User: The target is a SpoVT-AbrB domain-containing protein from Oceanobacillus: MIFLKKVRASDKSGIINLPKKERTKFGFEPGTLLEIHLKGKEIWIYHSGLDDKKNQRYVSTKGSITIPAEFRRLLGITEPTPLSLYVDIEKEAFILKKD

The starting minibinder is: MIKKLIRELIAIIKEEASYEELKEKAEALLEEIQEDEEKAEAKYYPFYGKLIYVAQEYILYVSDEEDDEAYLEELIRMLRAILKGLQ

The two are predicted to dock like this:
Amino acid sequence: MIFLKKVRASDKSGIINLPKKERTKFGFEPGTLLEIHLKGKEIWIYHSGLDDKKNQRYVSTKGSITIPAEFRRLLGITEPTPLSLYVDIEKEAFILKKD
Amino acid sequence: MIKKLIRELIAIIKEEASYEELKEKAEALLEEIQEDEEKAEAKYYPFYGKLIYVAQEYILYVSDEEDDEAYLEELIRMLRAILKGLQ
């Protein structure tokens, strides 16, 4: 797990930008369907699996993705909150952590 | 009801207003779309994620103050296709 940068989720929309270098490396092109998963206090973002039809979101043409409102409520991300963005190269995932 | 929210998004995209006003309305609507997310996602699969995508695209468009009529027409076409799929 490698730290990339600090980010802020929009307070109302939950839209997060994914850095271009890493999203290109993982094949997260515009229109790609990703799965977003809450693991403890971490939000994991990776390629959608075959059987999970929950919390799937499309990558925007600008390389952004909308974080499910349920996860934002569970973690208390209801205002502009500083988050730390990480990647796991082996798992080809982005990880968001609340600071 | 999700169809009402889709029609409201179409109305926002067609509205003649400042980018600031349009952004505020679209963000509030996306928040409303997500109020009952667990039930809506399952009930309207696969259209819920597509609705979120179009709302997201429009918010980013107005945030960047873009001016591309053909792109806006494409977003509206996608929303009308979602409405038709929900019939």

Where do they meet?

Model: The binder's second helix lies against the target's R57 and P68 through R72. Its third helix follows the target strands carrying Y58, S60, I15 and T66, reaching the loop at K62. Nothing here has been made or tested; structures and binding effects alike are computed.

User: With the starting binder as the template, what does Q34D/I59V do?

Model: Predicted binding is much weaker. In the template, binder Q34 touches target A69 and hydrogen-bonds to R72, while binder I59 rests on target I15. The new design has no reliable modelled placement, so its contacts cannot explain the loss.

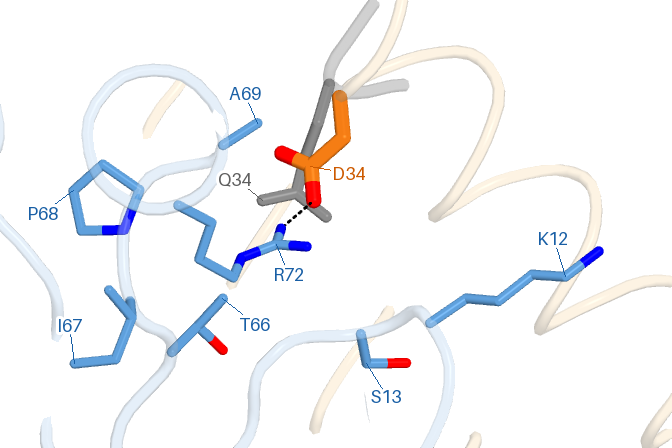
Q34D near target A69 and R72, with the old side chain gray, the new one orange and target residues blue. Only one of the repeated predictions is pictured each time, with dashes for its possible hydrogen bonds; the text counts only contacts that most of the models share.

User: And Q34D/G49A/A70G?

Model: This design is predicted to bind much better and becomes the template. Binder D34 forms a salt bridge with target R57, touches P68 and A69, and hydrogen-bonds to the A69 backbone. Binder A49 adds a methyl against target Y58, which glycine only grazed; binder position 70 makes no lasting contact either way. Charge pairing and closer packing may both help, but neither is isolated.

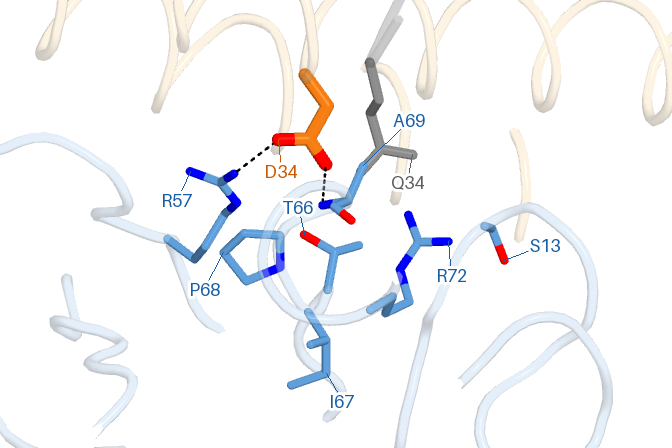
Q34D with target R57, P68, A69 and R72.

User: What about A42L/A49V/E57Q?

Model: Predicted affinity is far lower. Binder V49 reaches target Q56 and R57 as well as Y58, but binder K50 leaves Y58 and binder Q56 loses backbone hydrogen bonds to target I65 and T66. Binder positions 42 and 57 keep their contacts. Branched valine may crowd the helix against the strand.

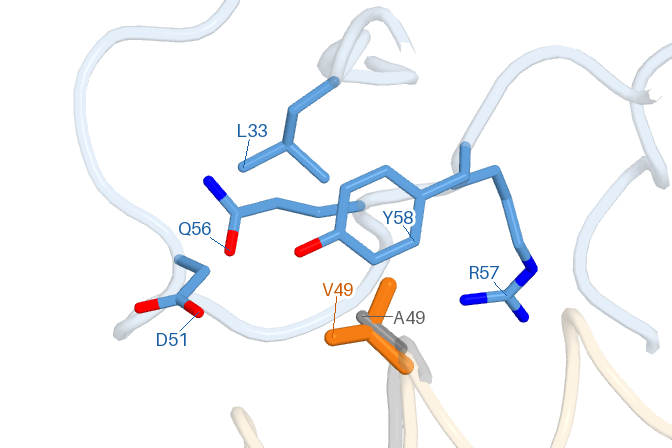
A49V beside target Q56, R57 and Y58.

User: How does E37S/A42Y/I59D fare?

Model: Predicted binding is essentially unchanged, so the template stays. Serine at binder 37 gives up the salt bridge to target R57 and the hydrogen bond to the N55 backbone. Binder Y42 now leans on target D52, and binder D59 trades contact with target I15 for a hydrogen bond to S13. Gains may offset losses.

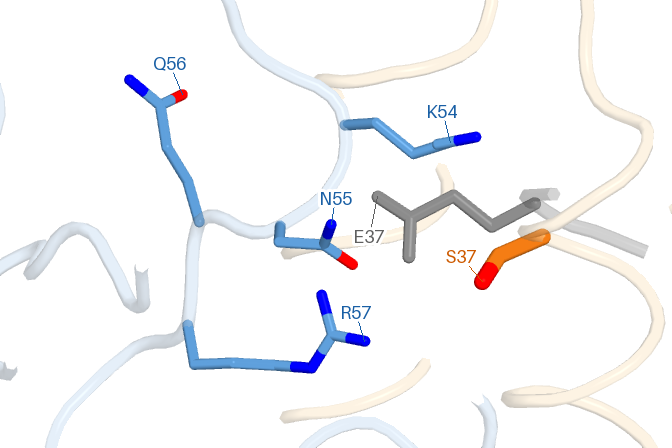
E37S near target K54, N55 and R57.

User: Next is E38Q/A42N/L60N.

Model: It is predicted to bind worse. Binder Q38 escapes the like charge of target E70 and hydrogen-bonds to N55, but forfeits the R73 salt bridge. Binder N60 hydrogen-bonds to target S64 while losing leucine's contact with I15, a possible cost. Binder 42 still only brushes target D52.

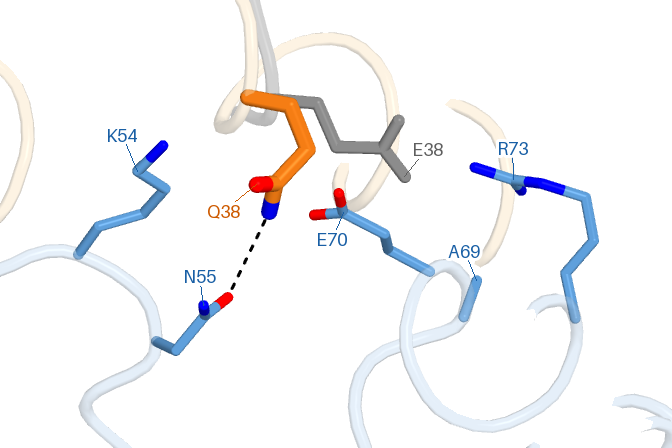
E38Q among target K54, N55, E70 and R73.

User: What happens with I52Y/E66D?

Model: Predicted affinity drops sharply. Binder Y52 keeps isoleucine's contact with target R57 and adds a hydrogen bond, but the shorter binder D66 loses the salt bridge to target K62. Binder E35 also parts from target R73. Either the ring's bulk or the acid's reduced reach could be responsible.

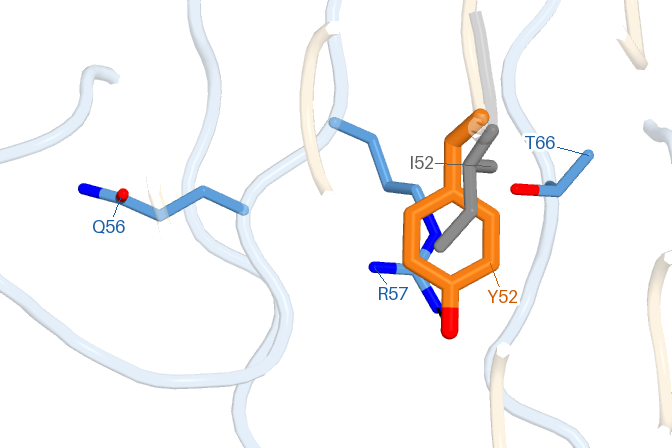
I52Y beside target R57 and T66.

User: And D34E/I59T/L60A?

Model: The design is predicted to bind much worse. Binder E34 retains the salt bridge to target R57 but loses P68. Binder T59 and A60 both leave target I15, and A60 scarcely reaches K62. Uncovering the hydrophobic I15 is a plausible cost, though the substitutions are not separated.

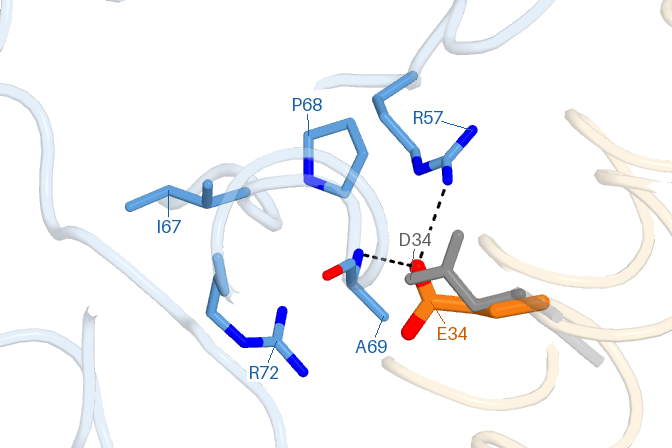
D34E with target R57, P68 and A69.

User: What does E27L/Y45R give?

Model: Weaker predicted binding. Binder L27 extends its contact from target K12 to D11 and S13, and binder R45 adds target D52 to tyrosine's K53 and K54. Yet an acid beside a lysine is gone, and a positive charge now sits by two others, which may outweigh the broader contact.

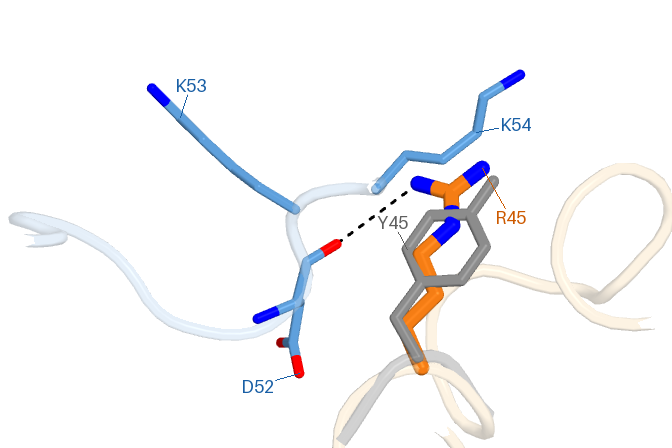
Y45R against target D52, K53 and K54.

User: How about E38Q/I52D?

Model: Predicted affinity is about level, and the template is kept. Binder Q38 again exchanges the salt bridge to target R73 for a hydrogen bond to N55. Binder D52 turns simple packing on target R57 into a salt bridge and hydrogen-bonds to T66. A small acid seems tolerated here, perhaps compensating for the lost charge pair.

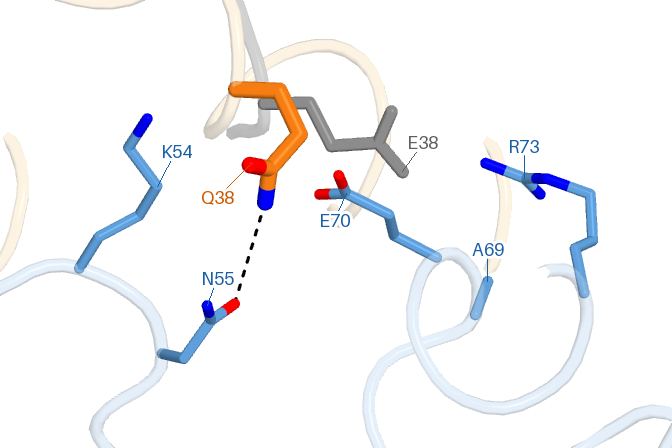
E38Q near target K54, N55 and R73.

User: And E37Q/E38Q/D64P?

Model: This one is predicted to bind worse. Binder Q37 and Q38 offer hydrogen bonds, to target R57 and K54, in place of salt bridges to R57 and R73. Binder P64 loses the salt bridge to target K62 and could strain its helix. Shedding three acids probably suits this basic surface poorly.

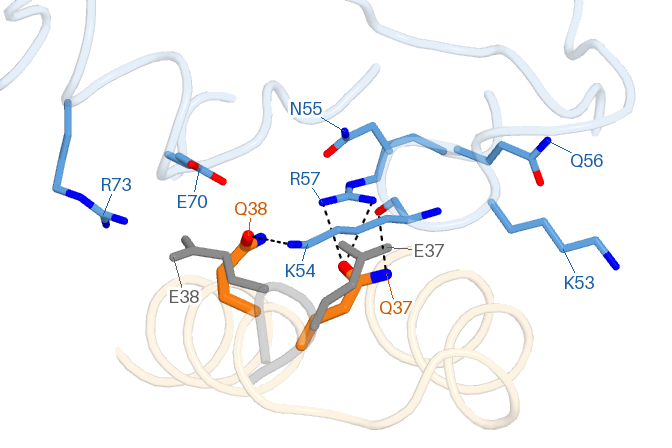
E37Q/E38Q with target K54, R57, E70 and R73.

User: What follows from E35Y/Y45K/E66R?

Model: Predicted binding is far weaker. Binder Y35 and R66 lose the glutamates' salt bridges to target R73 and K62, respectively. Binder K45 touches target K54 but loses K53. Every substitution makes the binder more positive, which likely works against it among these lysines and arginines.

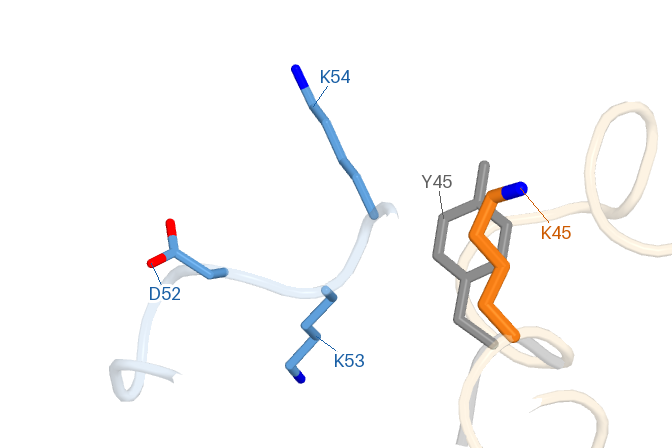
Y45K beside target K53 and K54.

User: What about I52W/Y53W?

Model: Predicted affinity is much lower. Binder W52 touches target T66 as well as R57. Binder W53 keeps target Y58 and reaches G31, but abandons tyrosine's contacts with V59 and S60, while binder Q56 slips off target I15. Two indole rings may be too bulky for the helix to sit well.

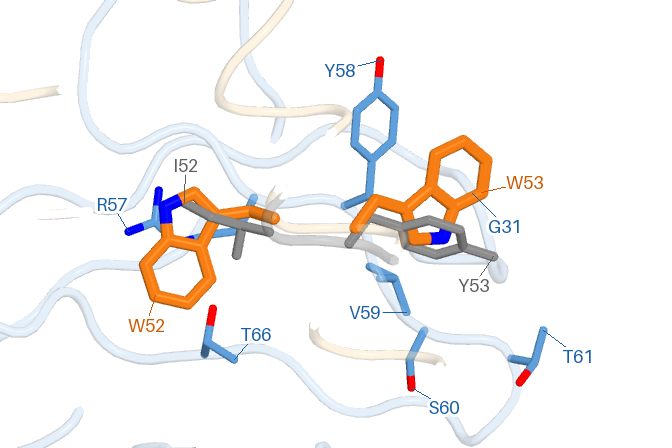
I52W/Y53W with target G31, R57, Y58, V59, S60 and T66.

User: And E38D/A42V/I59H?

Model: It is predicted to bind worse. Binder D38 keeps the salt bridge to target R73 and adds one to K54, still near E70's like charge. Binder V42 settles on target D52, and binder H59 remains on target I15. Binder Q56 loses hydrogen bonds to target S64 and I65, but the substituted residues' own contacts don't explain the decline.

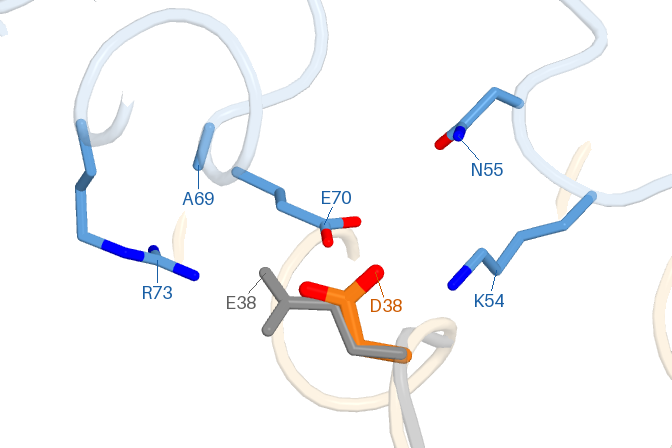
E38D among target K54, E70 and R73.

User: How does I59V/L60E do?

Model: Predicted binding is stronger, making this the template. Binder V59 still rests on target I15. Binder E60 preserves leucine's contacts with target I15 and K62 and adds hydrogen bonds to S60 and S64. Glutamate seems long enough to cover I15 while its tip reaches the serines, though valine's share is unknown. Q34D and I59V, predicted to bind much worse together at first, now coexist, so context matters.

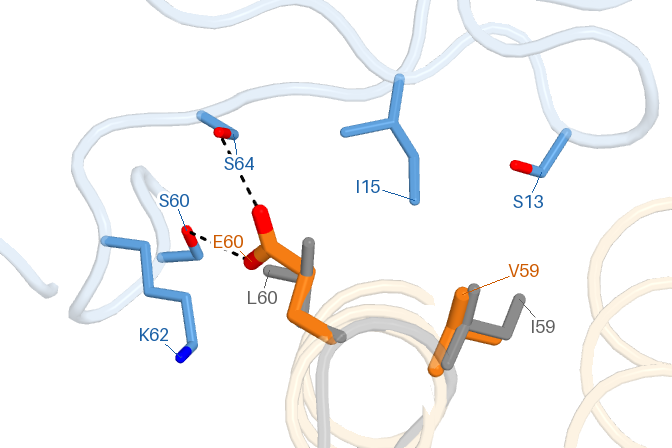
I59V/L60E with target I15, S60, K62 and S64.

User: What does D34N/P46E/E60D do?

Model: Predicted affinity falls steeply. Binder N34 has just a hydrogen bond to target R57, losing the salt bridges to R57 and R72 and the hold on P68 and A69. Binder E46 replaces proline's contact with target D51 by a like charge near D52. The shorter binder D60 loses target I15 and S60. Any of these could contribute.

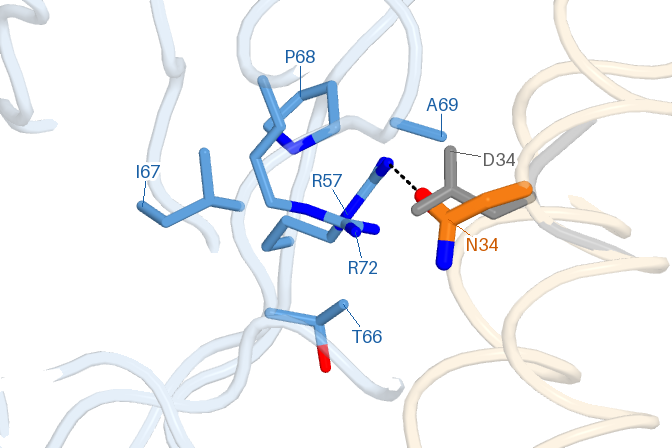
D34N near target R57, P68, A69 and R72.

User: And D34Q/Y45W?

Model: Predicted binding barely changes, and the template stands. Binder Q34 loses its salt bridges but hydrogen-bonds to target R57 and, unlike asparagine, keeps the A69 backbone bond. Binder W45 covers target D52, K53 and K54 as tyrosine does. The charge at 34 may therefore be dispensable, unless tryptophan compensates.

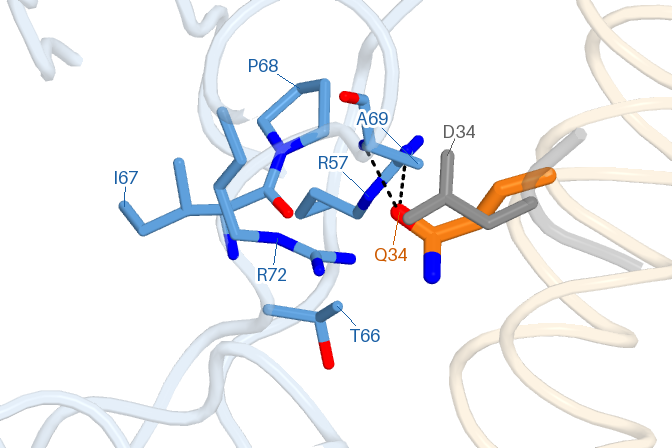
D34Q with target R57, A69 and R72.

User: What about K50R/E57K?

Model: The design is predicted to bind worse. Binder R50 only skims target Y58, where lysine packed. Binder K57 keeps a hydrogen bond to target T61 but loses glutamate's backbone bond there and its packing on S60 and T61. Binder E60 also lets go of target I15 and S64, suggesting this stretch loosens.

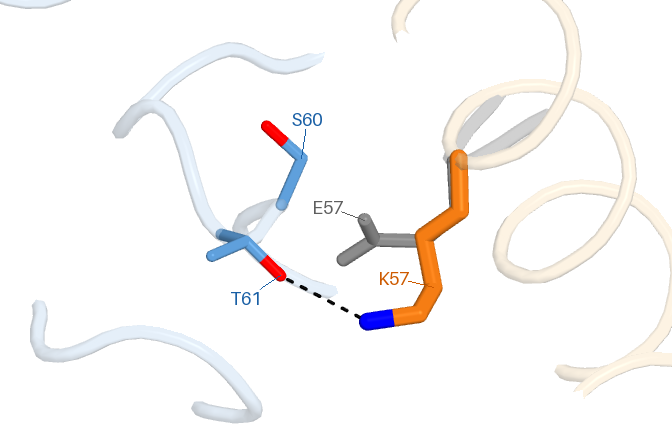
E57K beside target S60 and T61.

User: Which design is best overall, and what does this target want?

Model: The best carries Q34D/G49A/I59V/L60E/A70G. It is predicted to bind much better than the start, with a confidently modelled interface: MIKKLIRELIAIIKEEASYEELKEKAEALLEEIDEDEEKAEAKYYPFYAKLIYVAQEYVEYVSDEEDDEGYLEELIRMLRAILKGLQ

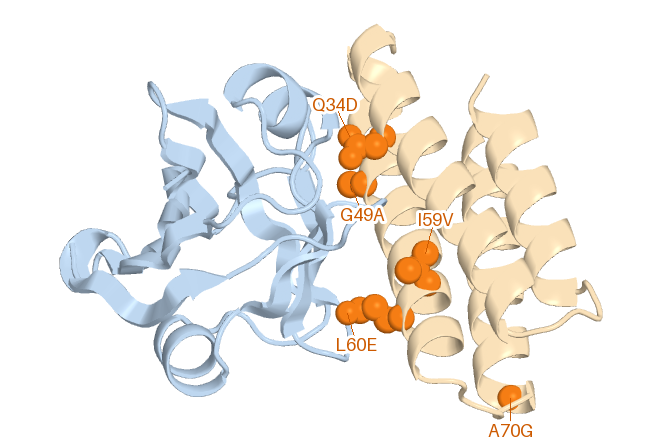
The final complex, with the target pale blue, the binder pale orange and side chains that differ from the start as orange spheres.

The predictions favor an acidic binder face, although most substitutions came in groups and individual roles are inferred. On the second helix, binder 34 suits aspartate or glutamine, engaging target R57 and the A69 backbone. Binder E31, E37 and E38 pair with target R72, R57 and R73, though 37 and 38 can change without predicted loss in some combinations.

On the third helix, the predictions favor an aromatic at binder 45 against target K53 and K54, a small alanine at 49 and tyrosine at 53 against target Y58, and isoleucine or aspartate at 52. Binder Q56, never varied, and E57 supply hydrogen bonds to the target backbone. Valine at binder 59 and glutamate at 60 cover target I15, with the glutamate also bonding to target S60 and S64, while binder D64 and E66 pair with target K62.

The predictions disfavor added positive charge, extra bulk at binder 49, 52 and 53, and shorter side chains at binder 60 and 66 that cannot reach their partners.